# Shaping a nanobody against Death on curing protein

The target is Death on curing protein from Pirellulales, possibly a single domain: MSLRHRLSSLAEQDVAQIVEYLAKANLDAALAFIDQLSERFRLLEAYPESGERYSDPQRGLRRTSLDNYVVIYQTLDDAILIVRVVHGARDLHELL

The starting nanobody, numbered sequentially along its chain: DVQLQASGGGSVQAGGSLRLSCVASQNAFSSSPDGWYRQVPGSQRERVALIFGEAALYAGSVEGRFTISRDNAKNSIYLQMNNLKPEDSAVYYCRAETSPSYWGQGTQVTVSS

The predicted pose of the binder on its target:
Amino acid sequence: MSLRHRLSSLAEQDVAQIVEYLAKANLDAALAFIDQLSERFRLLEAYPESGERYSDPQRGLRRTSLDNYVVIYQTLDDAILIVRVVHGARDLHELL
Amino acid sequence: DVQLQASGGGSVQAGGSLRLSCVASQNAFSSSPDGWYRQVPGSQRERVALIFGEAALYAGSVEGRFTISRDNAKNSIYLQMNNLKPEDSAVYYCRAETSPSYWGQGTQVTVSS
Repeated sequence: MSLRHRLSSLAEQDVAQIVEYLAKANLDAALAFIDQLSERFRLLEAYPESGERYSDPQRGLRRTSLDNYVVIYQTLDDAILIVRVVHGARDLHELL
Repeated sequence: DVQLQASGGGSVQAGGSLRLSCVASQNAFSSSPDGWYRQVPGSQRERVALIFGEAALYAGSVEGRFTISRDNAKNSIYLQMNNLKPEDSAVYYCRAETSPSYWGQGTQVTVSS
């Protein structure tokens, strides 16, 4: 049984804001982001450990970069939980 | 696994409307970009409309005429198609963008002059 990904409510809002922002400037950029993000989520389902570990191993959080964005995720027993999708890596302390 | 059932196609004259429905056998429309695609024989499927969270994106050829929506309580997505044109004629497929992706069986839309 393979893991499936799920988005937290904050991650869903993050994605919606990014998509709306990109679409205002360039519809093709928004579509490319959606395709790239979806492909990355499928990669995480297949290779949950592919992202970089955070310093706190008790949380089990990992990060992976996608263009100028960072996907923060956590492997649960039954899923890959997408915790946040944010621009740039340096605002990580707001995520938890 | 997930089964998608597409319906709502048919024949209509130009300027008419149709509403497509896609029902999933379980919750499949809440975690990734889902949507509607269409295909004319001899061409690749083209993206028509996507819904991802609260965002919706449309192909330029249908923007302003088509509206995608989602009802998670019914495990469904919809495509309201207004002011249809002959060039909208195609088989319309719904897609749940999971791993693996699931496709509906297709529903034919035919728009005559």

All structures here are predicted, and every verdict on binding is computed from them rather than measured.

## The CDR loops and the target's strand and helices

What does the nanobody candidate p.Ser31Glu + p.Leu50Gly + p.Thr98Val do?

Result: The modelled interaction gets weaker, and the binder cannot be placed reliably. Leu50 in CDR2 rests against target Ile34, while Ser31 in CDR1 and Thr98 in CDR3 only graze the target. Losing leucine's hydrophobic side chain may matter, but the mutations cannot be separated.

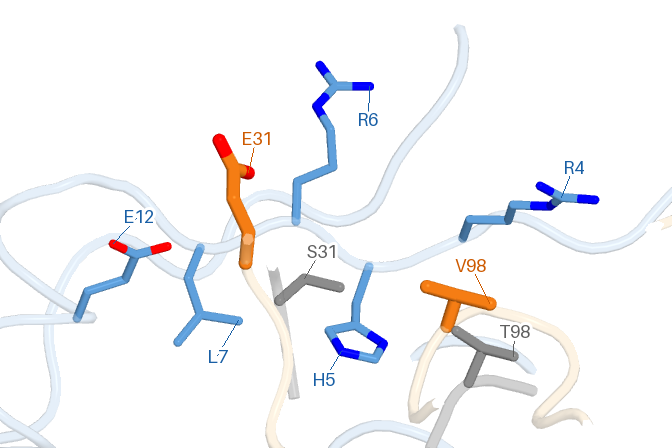
Binder p.Ser31Glu + p.Thr98Val near target Arg4 and His5, with old side chains gray, new ones orange and target residues blue. These views use one predicted model apiece and draw its polar contacts as dashes; the text goes by what most predictions agree on, which may be fewer bonds.

How does p.Thr98Tyr fare?

Result: Predicted binding stays about the same. Threonine skims target Arg4 and Arg42, whereas tyrosine lies against target Arg4 and His5, without evident benefit. The starting design remains the parent sequence, the best so far.

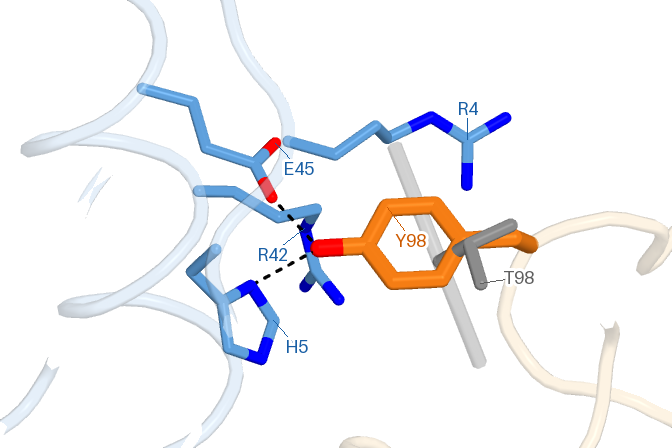
Binder p.Thr98Tyr beside target Arg4, His5 and Arg42.

What follows from p.Phe52Glu in CDR2?

Result: The computed interaction weakens, with no dependable placement. Phe52 sits among target Leu7, Val15, Ile34 and Leu37, a greasy patch where burying a carboxylate is probably costly.

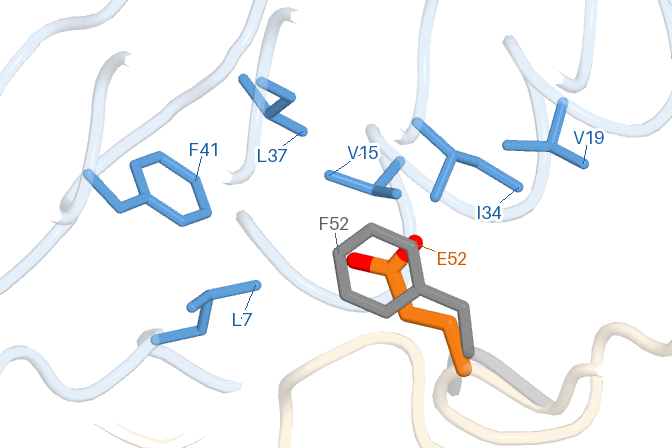
Binder p.Phe52Glu laid onto the earlier pose, near target Leu7, Val15 and Ile34.

And p.Ser32Asn + p.Phe52Ala + p.Leu57Val?

Result: Predicted binding is weaker, and the pose uncertain. Ser32 hardly reaches target His5, but Leu57 meets target Val19, Leu27, Ala30, Leu31 and Ile34. Shrinking it along with Phe52 plausibly leaves the hydrophobic helix surfaces poorly covered.

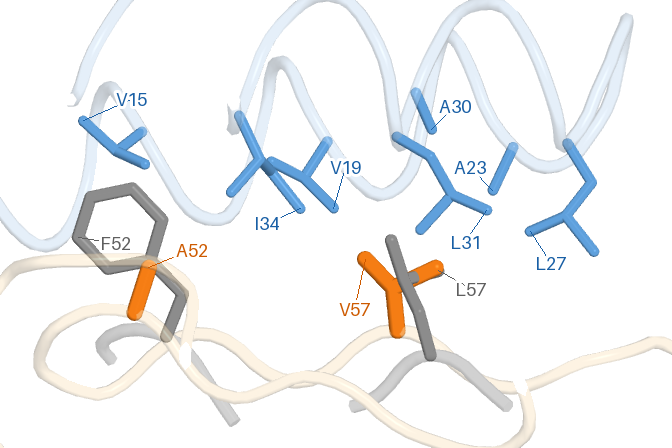
Binder p.Phe52Ala + p.Leu57Val near target Val19, Leu27 and Ile34.

What happens with p.Ser31Phe?

Result: Modelled strength is little changed. Where serine brushes the target's strand, Phe31 makes a backbone hydrogen bond to target His5 and nestles among target Leu7, Glu12, Val15 and Phe41. Losses may offset this: Arg47 gives up its salt bridge to target Asp35, and Ser99 its hydrogen bond to target Glu45.

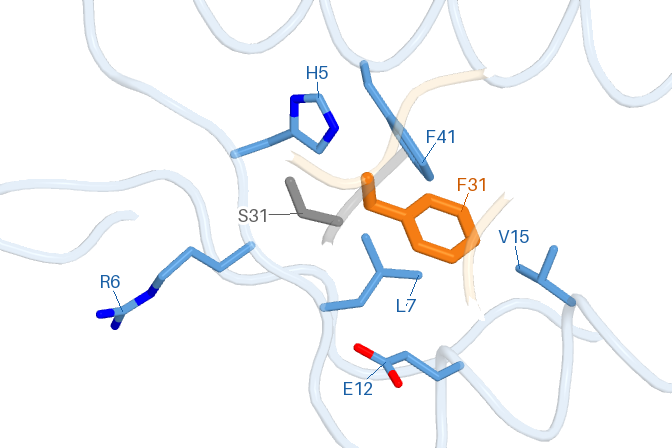
Binder p.Ser31Phe among target His5, Leu7 and Phe41.

Where does p.Ser31Asn + p.Gly53Tyr + p.Thr98Tyr lead?

Result: The modelled interaction gets much stronger, and this becomes the parent sequence. In a shifted pose, Asn31 hydrogen-bonds to target Arg4, Arg42 and the His5 backbone. Tyr53, replacing a glycine without stable contacts, hydrogen-bonds to target His5 and covers target Leu7 and Glu12. Tyr98 meets target Arg4, and Phe52 gains target Ser38 and Phe41. Gripping the strand probably helps, though no single mutation can take the credit.

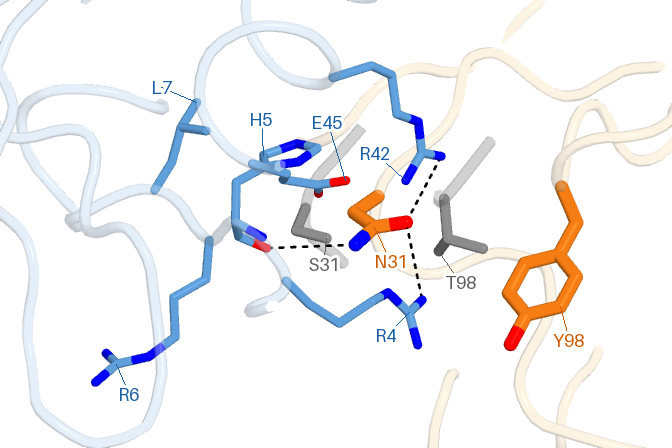
Binder p.Ser31Asn + p.Thr98Tyr beside target Arg4, His5 and Arg42.

## CDR2 and the surface around target Glu12

What comes of p.Asn31Ala + p.Phe52Ile + p.Tyr53Arg?

Result: Expected binding is far weaker. Positions 31 and 53 leave target His5 as the binder shifts: Ala31 meets target Glu12, Ile52 moves to target Val19, and Arg53 pairs with target Glu20. New salt bridges apparently cannot replace the strand hydrogen bonds and aromatic contacts.

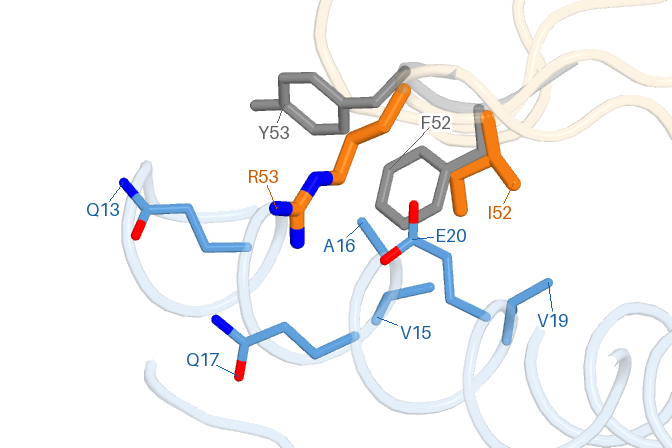
Binder p.Phe52Ile + p.Tyr53Arg near target Val19 and Glu20, with the old binder laid onto the new pose.

How does the interface respond to p.Glu54Ala?

Result: The predicted interaction strengthens, so the mutation is carried forward. Glu54 presses its negative charge against target Glu12. Alanine presumably relieves that repulsion, and its backbone hydrogen-bonds to the same residue.

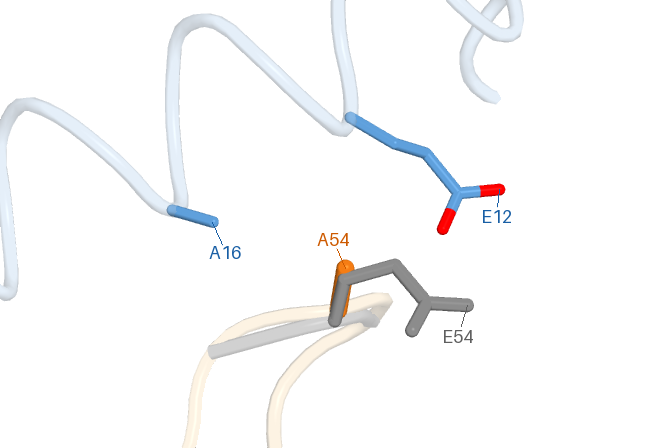
Binder p.Glu54Ala beside target Glu12 and Ala16.

What about p.Leu57Ile?

Result: Computed binding holds steady, and Leu57 stays. Both isomers touch target Val19, Leu27, Ala30, Leu31 and Ile34, suggesting that this hydrophobic patch tolerates either branching pattern.

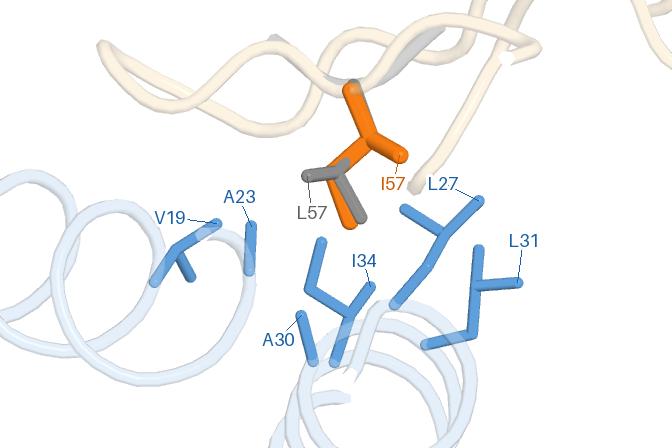
Binder p.Leu57Ile among target Val19, Leu27 and Leu31.

What does p.Tyr53Asn do?

Result: The modelled interaction gets much weaker. Tyrosine spans target His5, Arg6, Leu7 and Glu12, but asparagine keeps only the leucine contact. The hydrogen bond to target His5 disappears, as does Ala54's to target Glu12. A small polar group seemingly lacks the ring's reach.

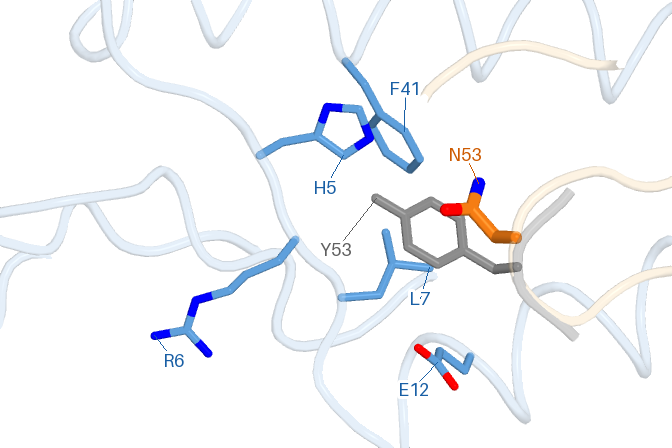
Binder p.Tyr53Asn beside target His5, Leu7 and Glu12.

How does p.Asn31Gln + p.Tyr53Asp + p.Ala55Gly compare?

Result: Predicted binding weakens sharply. The binder adopts a different pose, with Gln31 off the strand and Asp53 beside the like-charged target Glu20. Gly55 loses alanine's contact with target Val19. Losing the hold on the strand is a likely contributor.

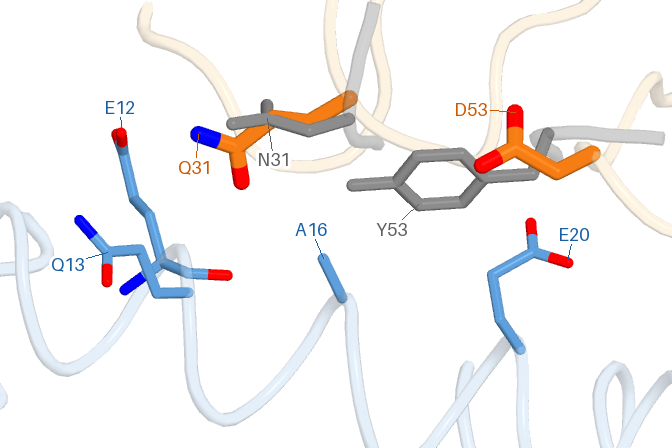
Binder p.Asn31Gln + p.Tyr53Asp near target Ala16 and Glu20, with the old binder laid onto the new pose.

## CDR3 and target Asp35

What is the effect of p.Ala56Thr + p.Glu97Arg + p.Ser99Arg?

Result: The computed interaction gets stronger, making this the parent sequence. Glu97 lies near the like-charged target Asp35, whereas Arg97 forms a salt bridge with it and a backbone hydrogen bond to target Arg42. From previously unengaged positions, Thr56 grazes target Val19 and Arg99 leans on target Arg42 despite their shared charge. The reversal at 97 is the likeliest explanation, but is not tested alone.

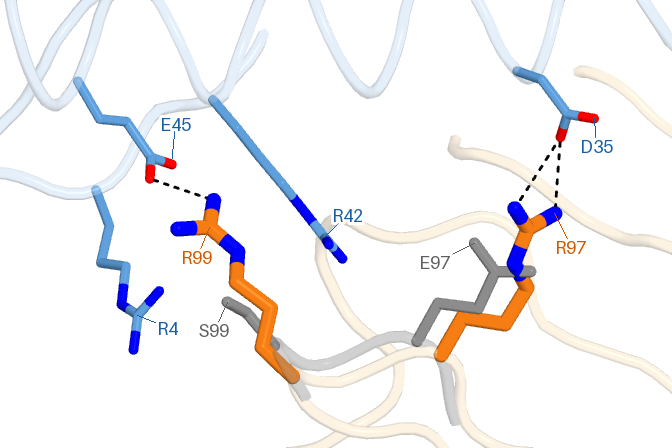
Binder p.Glu97Arg + p.Ser99Arg near target Asp35 and Arg42.

## The loops across the binding face

Where does p.Asn31Lys + p.Ala54Lys + p.Ala55Lys take the design?

Result: Modelled binding becomes far weaker. Lys54 forms a salt bridge with target Glu12 and Lys55 reaches target Glu20, but Lys31 loses the hydrogen bonds to target His5, and Phe52 leaves target Ser38 and Phe41. Matching charges seems not to repay the disturbed fit.

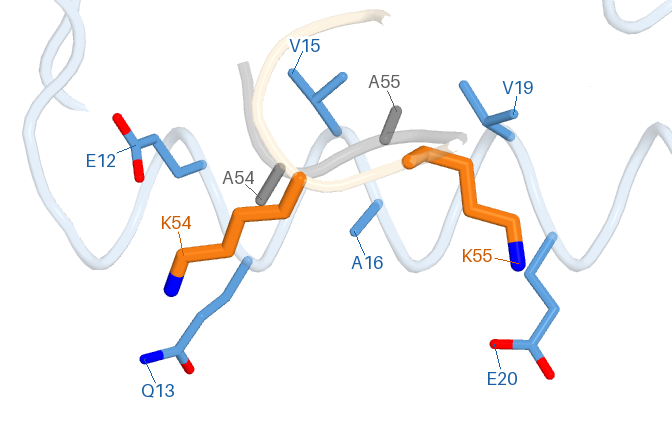
Binder p.Ala54Lys + p.Ala55Lys near target Glu12 and Glu20.

And p.Phe29Leu + p.Pro33Ile + p.Arg97Lys?

Result: A much weaker interaction is predicted. Position 29 has no lasting contact either way, and Ile33 keeps proline's partners, target Ile34 and Ser38. Lys97 still pairs with target Asp35 but drops the bond to target Arg42. Asn31 and Tyr53 lose part of their hold on target His5, perhaps because proline's rigidity helps position CDR1.

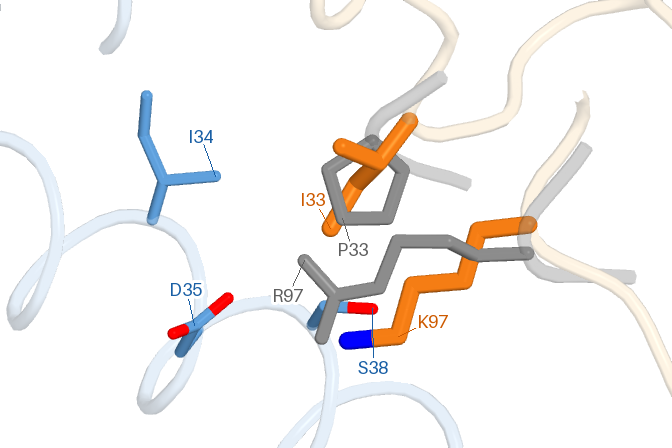
Binder p.Pro33Ile + p.Arg97Lys beside target Ile34, Asp35 and Ser38.

What does p.Tyr53Lys + p.Leu57Met + p.Tyr98Gly bring?

Result: The computed interaction weakens greatly. The pose shifts, Lys53 retains only target Leu7, and Asn31 releases target His5. Met57 still finds hydrophobic partners, while Gly98 loses tyrosine's faint contacts. Removing Tyr53 is a plausible cause, given the cost of replacing it alone.

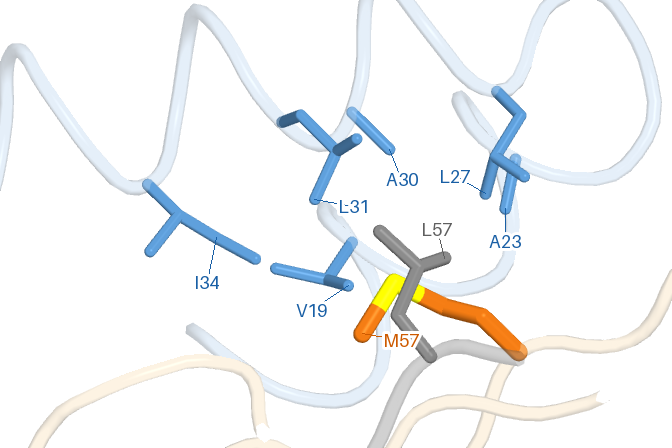
Binder p.Leu57Met among target Val19, Ala23, Leu27 and Ile34.

How does p.Pro33Ala + p.Ala55Leu + p.Arg97Asn turn out?

Result: Expected binding gets much weaker. Ala33 loses target Ser38, Leu55 loses target Val15, and neutral Asn97 hydrogen-bonds to target Arg42 but cannot salt-bridge to target Asp35. The binder shifts and Asn31 leaves target His5. Any of these losses may contribute.

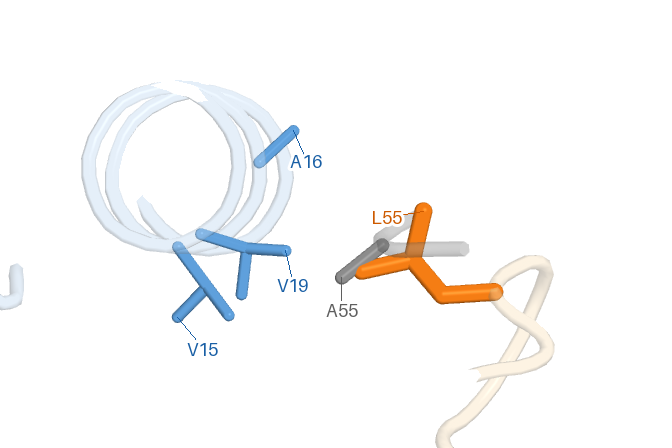
Binder p.Ala55Leu beside target Val15, Ala16 and Val19.

What happens with p.Asn31Ser + p.Tyr53Leu + p.Tyr98Trp?

Result: The modelled interaction is far weaker. Ser31 still hydrogen-bonds to target His5, but without asparagine's backbone links. Leu53 touches target Leu7 and Val15 yet loses target His5, and Trp98 stays peripheral. Hydrophobic bulk at 53 appears insufficient, at least in this combination.

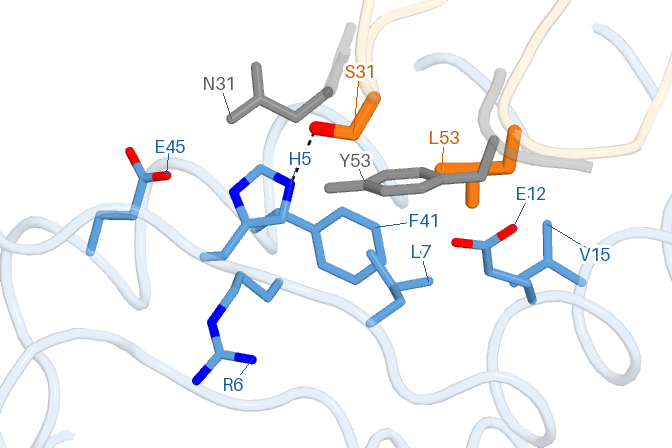
Binder p.Asn31Ser + p.Tyr53Leu near target His5, Leu7 and Val15.

What follows from p.Arg99Glu?

Result: Predicted strength is about level, and Arg99 stays. Glutamate removes the like-charge pairing with target Arg42 but scarcely reaches that residue, so relieved repulsion and lost contact may cancel.

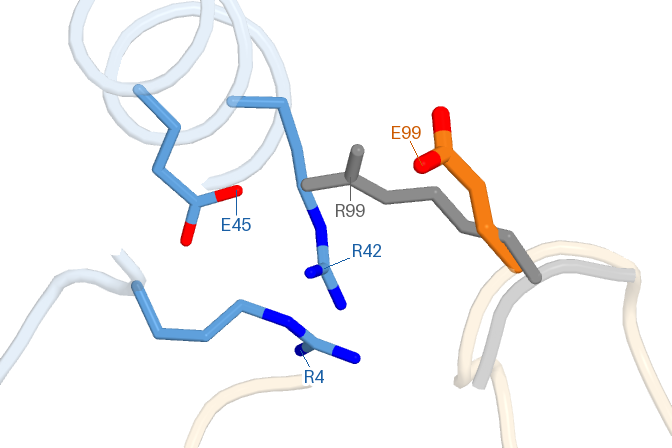
Binder p.Arg99Glu near target Arg4, Arg42 and Glu45.

## What the target wants

The best design, with far stronger predicted binding than the start and a confidently modelled interface, carries p.Ser31Asn + p.Gly53Tyr + p.Glu54Ala + p.Ala56Thr + p.Glu97Arg + p.Thr98Tyr + p.Ser99Arg.

Its sequence is: DVQLQASGGGSVQAGGSLRLSCVASQNAFSNSPDGWYRQVPGSQRERVALIFYAATLYAGSVEGRFTISRDNAKNSIYLQMNNLKPEDSAVYYCRARYRPSYWGQGTQVTVSS

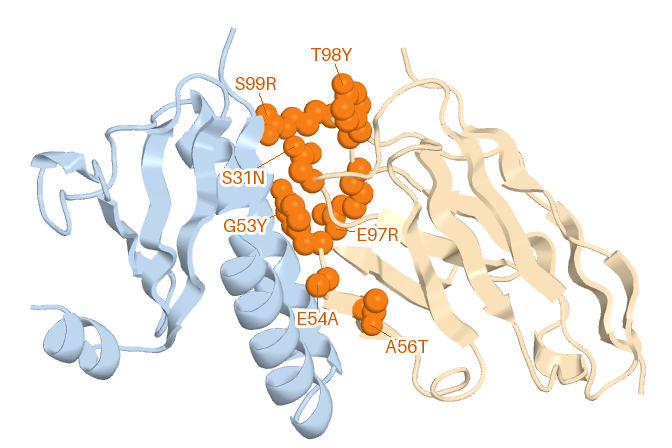
The final complex, with the target pale blue, the binder pale orange and side chains differing from the start as orange spheres.

The predictions favor a binder that holds the target's strand at His5 while covering the neighboring hydrophobic helices. Single mutations best support aromatic Phe52, Tyr53 with its ring and hydroxyl, and small, neutral Ala54 beside target Glu12. Combined mutations suggest keeping hydrogen-bonding Asn31, rigid Pro33, compact Ala55 and positive Arg97 opposite target Asp35. Binder position 57 accepts leucine or isoleucine, and positions 98 and 99 look tolerant.

They disfavor a carboxylate in the hydrophobic patch or beside target Glu12, and salt bridges gained at the expense of the strand contacts.